The target was a rhodanese-related sulfurtransferase from Anaerosporobacter.

Target sequence: MTFYGIKYNRMVGDIMCFETISAKALNTYMQSSSYILIDLRDYADYRRGHIPTARSIPYDDLMNNINQLDKGKKYILYCDRGSMSMLMSKELCTLGYSVINIYGGIHAYRGVLER

Starting antibody Fv, with heavy (HC) and light (LC) chains each numbered sequentially: VH: QVQLPESGPRLVKPSETLSLTCSVSGESINRIGLYWTWIRQHPGKGLEWIGNILDEDLADYSPSLKTRLTISIDTSKNQFYLRLNSATAADTAVYYCARFIDSLSAETNEEDDGIVWGQGTTVTVSS VL: DIVMTQSPLSLPVTPGEPASISCRSSQSLLYYSRFNLLDWYLQKPGQSPQLLIYLVSNRASGVPDRFSGSGSGTYFTLKISRVEAEDVGVYYCMQDLNGRYTFGQGTKVEIK

Every structure here, and every gain, loss or lack of effect, was computed rather than measured.

## HC Y35F

This replacement removed the hydroxyl from HC Y35, a CDR-H1 residue that only grazed target R81. It was predicted to be deleterious, and the starting design remained the parent sequence. The mutant could not be placed reliably on the target, and so faint an original contact did not explain the loss.

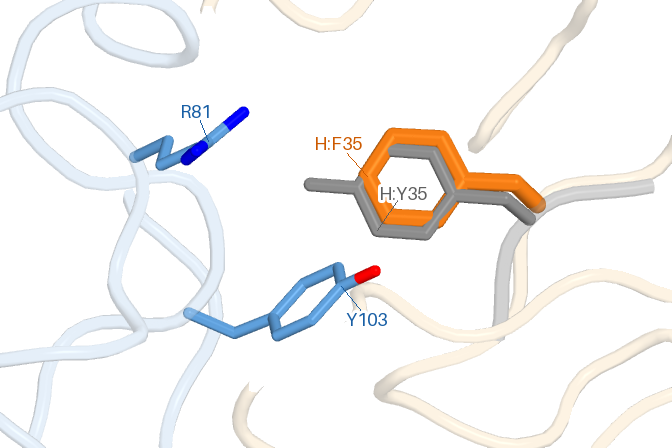
HC Y35F with target R81 and Y103, showing the old side chain in gray, the new one in orange and target residues in blue. Dashes in these pictures mark polar contacts in a single prediction; the text follows the consensus of the predictions, so the two can differ.

## LC F35Y

LC F35, in CDR-L1, rested against target M84 and L87. Tyrosine here was predicted to be neutral and was not kept. The antibody shifted, but the ring met the same two helical residues, suggesting that a hydroxyl added little on this hydrophobic patch.

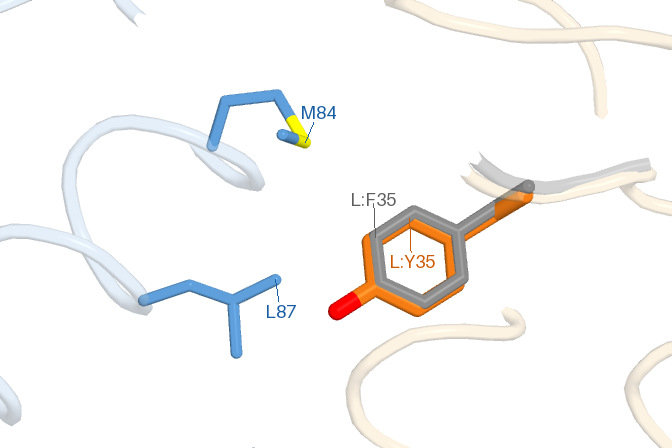
LC F35Y beside target M84 and L87.

## HC L104I

In CDR-H3, HC L104 lay against target S83. Its replacement by isoleucine was predicted to be beneficial and entered the parent sequence. HC I104 reached target L87 as well as S83, the binding orientation adjusted, and HC D60 gained a hydrogen bond to target H107. Branching nearer the backbone may have fitted the helix surface better.

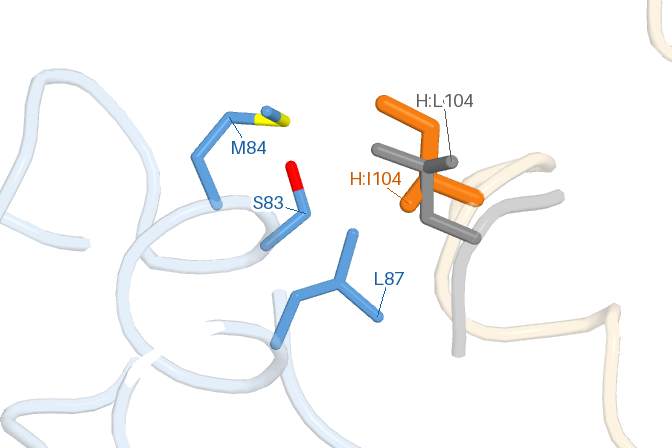
HC L104I with target S83, M84 and L87.

## HC D55T

HC D55, in CDR-H2, made only glancing contact with target K24 and Y103. Threonine was predicted to be neutral, leaving the parent sequence unchanged. In the shifted complex it packed against target Y103, to which HC L34 gained a backbone hydrogen bond. However, LC L97 lost its backbone bond to target R81, perhaps cancelling those gains.

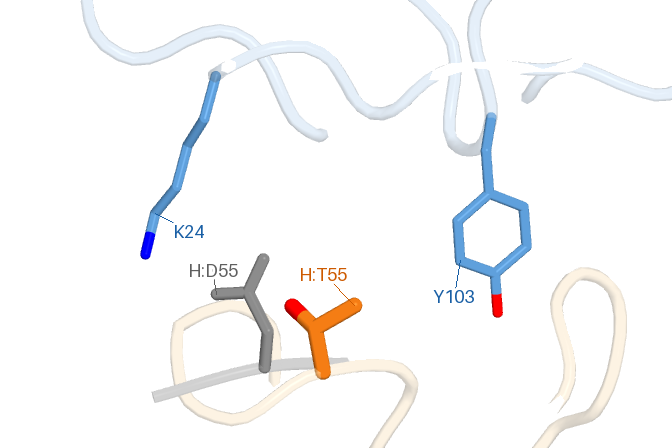
HC D55T near target K24 and Y103.

## LC G99Y

This mutant put a large aromatic side chain on LC G99, a CDR-L3 residue that scarcely reached target R81. The replacement was predicted to be beneficial and was carried forward. With some repositioning of the antibody, the tyrosine packed against target D80, R81 and H107 and hydrogen-bonded to D80, including its backbone. The ring probably filled space that glycine left empty, while its hydroxyl suited the polar loop.

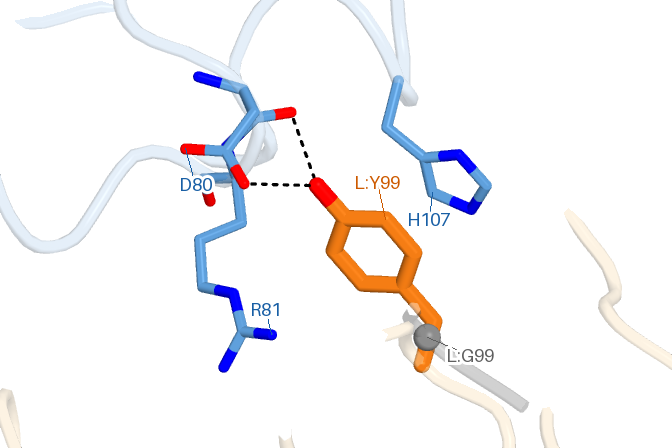
LC G99Y with target D80, R81 and H107.

## HC T108G

HC T108, in CDR-H3, leaned on target M86 and L87. Removing its side chain was predicted to be neutral, and threonine stayed. Glycine made no lasting contact, and HC I32 came away from target T20, so these interactions apparently contributed little.

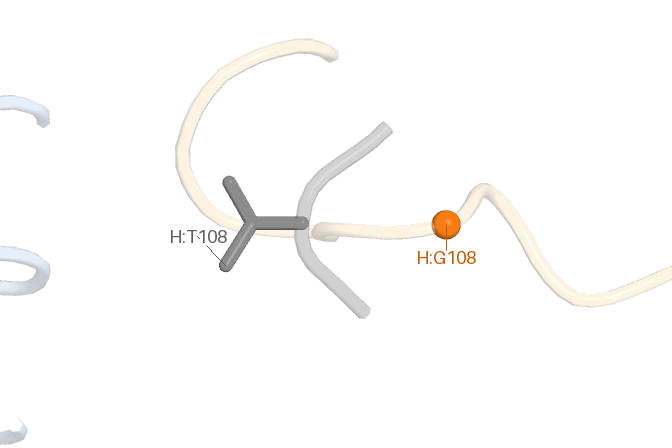
HC T108G, with the old binder superimposed on the new pose and no target residue near enough to draw.

## HC D102Q/N109Y and LC R34V/L37Q

HC D102 brushed target Y8 and S83, HC N109 packed against target M11, and LC L37 just reached target R81. LC R34 lay on target Y59 and formed a salt bridge with target D60. Together, the four replacements were predicted to be strongly deleterious, and none was retained. No dependable model of the complex emerged. Valine could not have kept the salt bridge, a plausible cause, but the blame could not be assigned to one position.

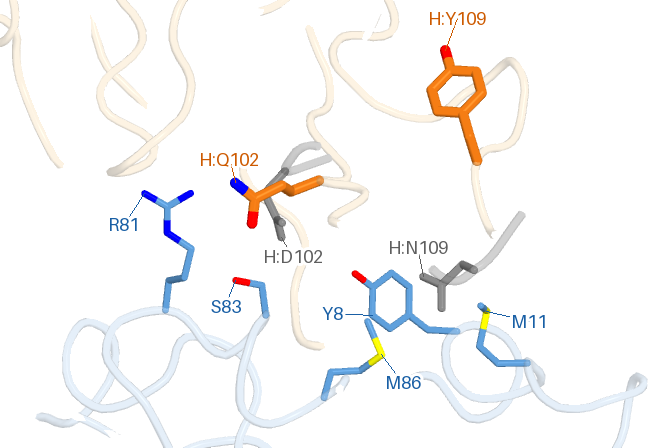
HC D102Q/N109Y, superimposed on the earlier design's pose, with target Y8, M11, R81, S83 and M86.

## HC L54M/S105L/N109D/E110N

HC L54 in CDR-H2 contacted target Y103. In CDR-H3, HC S105 packed against and hydrogen-bonded to target Y8, while HC N109 rested on target M11 and HC E110 grazed it. The combination was predicted to be beneficial and became the parent sequence.

In the rearranged interface, HC L105 covered target S83, M86 and L87, whereas the other three new residues made only marginal contacts. HC D102 gained a salt bridge to target R81 and packing against S83. Meanwhile, HC I104 left target S83 and LC L97 lost its backbone bond to target R81. Leucine on the largely hydrophobic helix and the new ion pair may have outweighed these losses, although no replacement was tested alone.

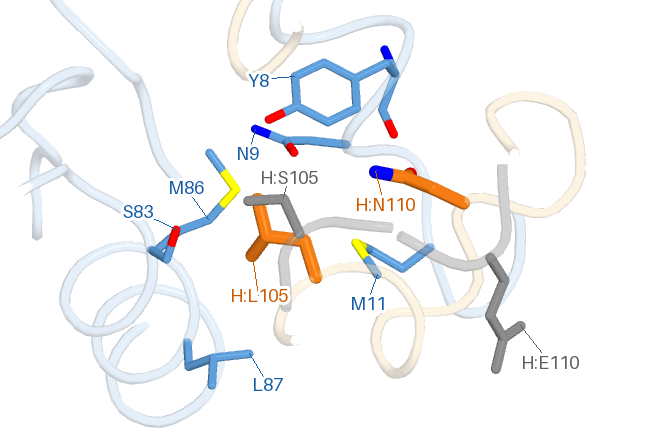
HC S105L/E110N with target Y8, N9, M11, S83, M86 and L87.

## HC L105R and LC Y31W/Y99K

HC L105 sat on target S83, M86 and L87. LC Y31 hydrogen-bonded to target D80 and packed against D80 and M84, while LC Y99 bonded to the backbone of target D80 and contacted D80, R81 and H107. This mutant was predicted to be severely deleterious and was discarded. Its binding geometry was uncertain, so the reasons could only be inferred: arginine brought charge to a hydrophobic patch, tryptophan exchanged a hydroxyl for bulk, and lysine put positive charge near target R81.

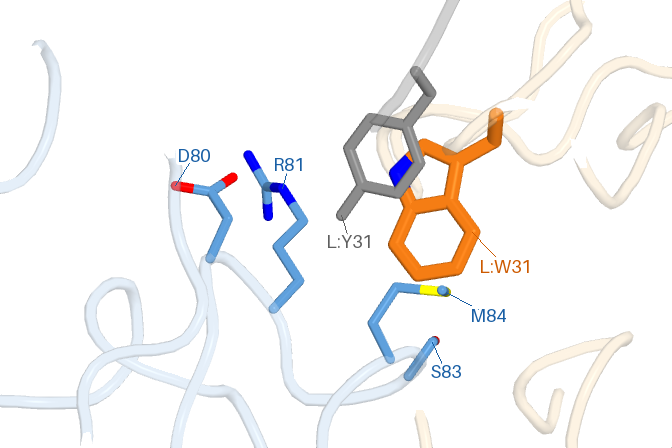
LC Y31W with target D80, R81, S83 and M84.

## HC A106L and LC S33K/R100T

None of HC A106 (CDR-H3), LC S33 (CDR-L1) or LC R100 (CDR-L3) touched the target consistently. Replacing all three was predicted to be beneficial, and the set was adopted. Only LC K33 reached the target, skimming D60. Elsewhere, HC I104 regained target S83, and LC Y32 packed against target D80 and hydrogen-bonded to its backbone. The benefit may have come indirectly from better positioning of these neighbors, since the new side chains' own contacts did not account for it.

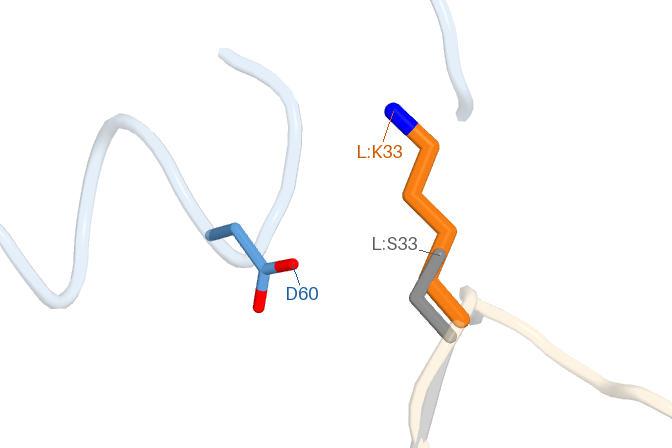
LC S33K near target D60.

## LC L97I

LC L97, in CDR-L3, held target R81 through a backbone hydrogen bond. Isoleucine was predicted to be neutral, so leucine remained. The bond survived, as was reasonable for a main-chain interaction, and a new hydrogen bond from LC Y31 to target R81 brought no evident advantage.

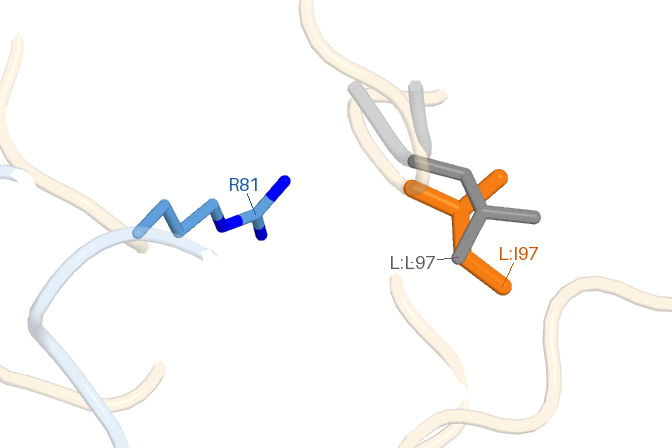
LC L97I beside target R81.

## HC D57E/E107D and LC Y99G

HC D57, in CDR-H2, formed a salt bridge with target K24 and a backbone hydrogen bond with target R110. HC E107 brushed target M11, and LC Y99 engaged target R81, H107 and the D80 backbone. The mutant was predicted to be deleterious and went no further.

HC E57 kept only the salt bridge, HC D107 had no stable contact, and LC G99 hardly reached target R81. As the antibody moved, target R81 lost its bonds to HC D102, LC D96 and LC L97. New contacts, including a bridge from HC D60 to target R81, evidently did not compensate. Given the earlier gain from LC G99Y, losing that ring probably contributed.

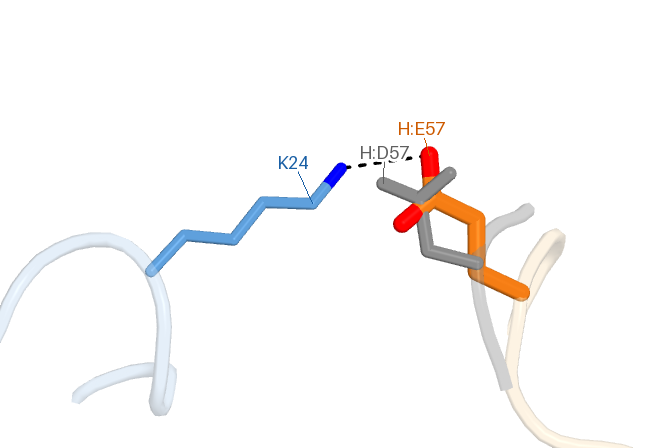
HC D57E with target K24.

## HC L105T/E107H and LC Y31Q/R34E

In the parent sequence, HC L105 covered target S83, M86 and L87, and HC E107 grazed target M11. LC Y31 engaged target D80 and M84, and LC R34 met target Y59 and D60. These replacements were predicted to be highly deleterious and were dropped.

In the shifted complex, HC T105 retained only target M86, and HC H107 had no regular partner. LC Q31 and LC E34 merely skimmed target D80 and Y59, respectively. HC D102 lost its salt bridge, and LC Y32 left target R41 and Y59. Reduced hydrophobic coverage and an acid near target D60 were both likely liabilities.

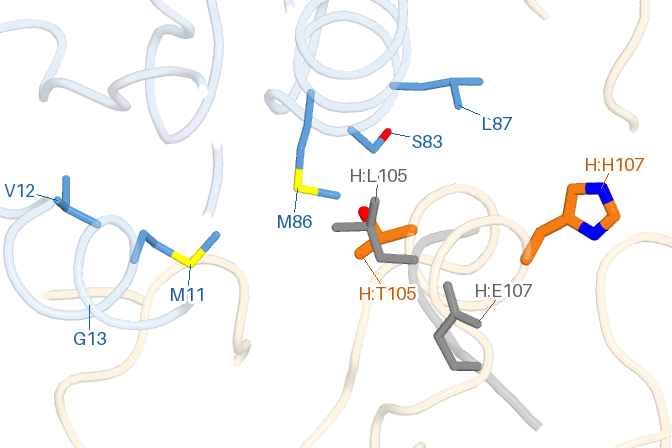
HC L105T/E107H with target residues including M11, S83, M86 and L87.

## HC L58H/I104G and LC Y32M/D96W

HC L58 packed against target H107 and A108, and HC I104 against target S83, M84 and L87. LC Y32 nestled among target R41, Y59, C79, D80 and M84, hydrogen-bonding to D80. LC D96 held target R81 by a salt bridge and a backbone bond. The set was predicted to be deleterious, and the parent sequence stood.

The antibody moved, with HC H58 hydrogen-bonding to the backbone of target A108 and LC M32 contacting target L40, Y59, C79 and M84. HC G104 and LC W96 made only fleeting contacts. The lost helix packing and the lost polar bonds to target D80 and R81 could each have mattered.

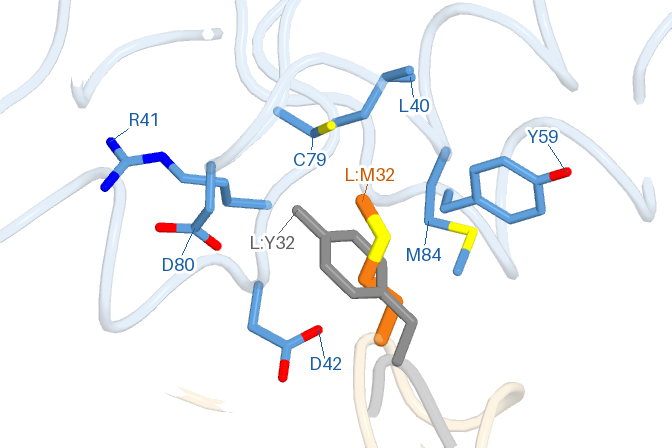
LC Y32M among target residues including L40, R41, Y59, C79, D80 and M84.

## LC Y99G

Here only LC Y99 was replaced, removing the side chain that lay on target R81 and H107 and bonded to the D80 backbone. The reversion was predicted to be deleterious, so tyrosine stayed. Glycine only grazed target R81, which also lost its bonds to HC D102 and LC L97, and HC I104 left target S83. The tyrosine thus appeared to support contacts in both chains.

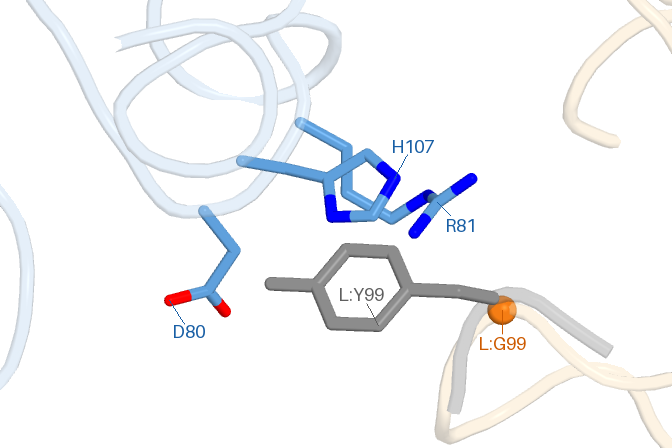
LC Y99G with target D80, R81 and H107.

## The resulting design

The best design carried HC L54M/L104I/S105L/A106L/N109D/E110N and LC S33K/G99Y/R100T. Together these were predicted to be strongly beneficial relative to the start, with a confidently modelled interface.

Final sequence: VH: QVQLPESGPRLVKPSETLSLTCSVSGESINRIGLYWTWIRQHPGKGLEWIGNIMDEDLADYSPSLKTRLTISIDTSKNQFYLRLNSATAADTAVYYCARFIDSILLETDNEDDGIVWGQGTTVTVSS VL: DIVMTQSPLSLPVTPGEPASISCRSSQSLLYYKRFNLLDWYLQKPGQSPQLLIYLVSNRASGVPDRFSGSGSGTYFTLKISRVEAEDVGVYYCMQDLNYTYTFGQGTKVEIK

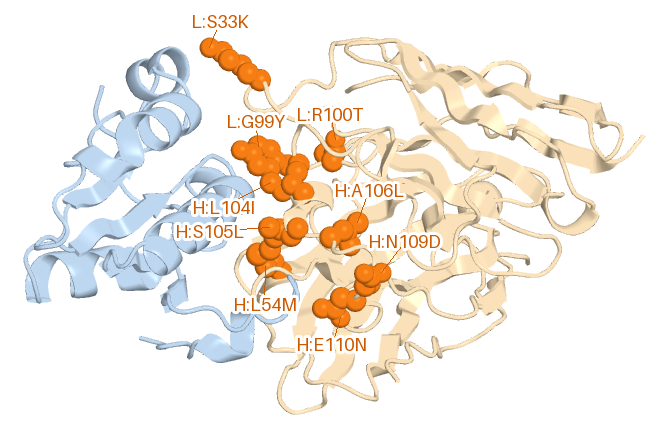
The whole final complex, with the target pale blue, the binder pale orange and side chains that differ from the start as orange spheres.

The predictions favored a binder that surrounded the target's D80–R81 loop with tyrosines and acids. LC Y99 had the clearest support, having been tested alone in both directions. LC Y31 and LC Y32 hydrogen-bonded to target D80, while LC D96 and HC D102 paired with target R81, although these four were only replaced in combinations.

On the adjoining target helix, from S83 to L87, the models favored hydrophobic side chains: isoleucine at HC 104, probably leucine at HC 105, and phenylalanine or tyrosine at LC 35. At the edges, the favored design matched charges, with LC R34 facing target D60 and HC D57 facing target K24.

The predictions argued against removing the LC Y99 ring or the HC Y35 hydroxyl. Less certainly, they also disfavored small or charged residues against the helix, replacing the CDR-L1 tyrosines, and giving up the salt bridges to target D60 and R81.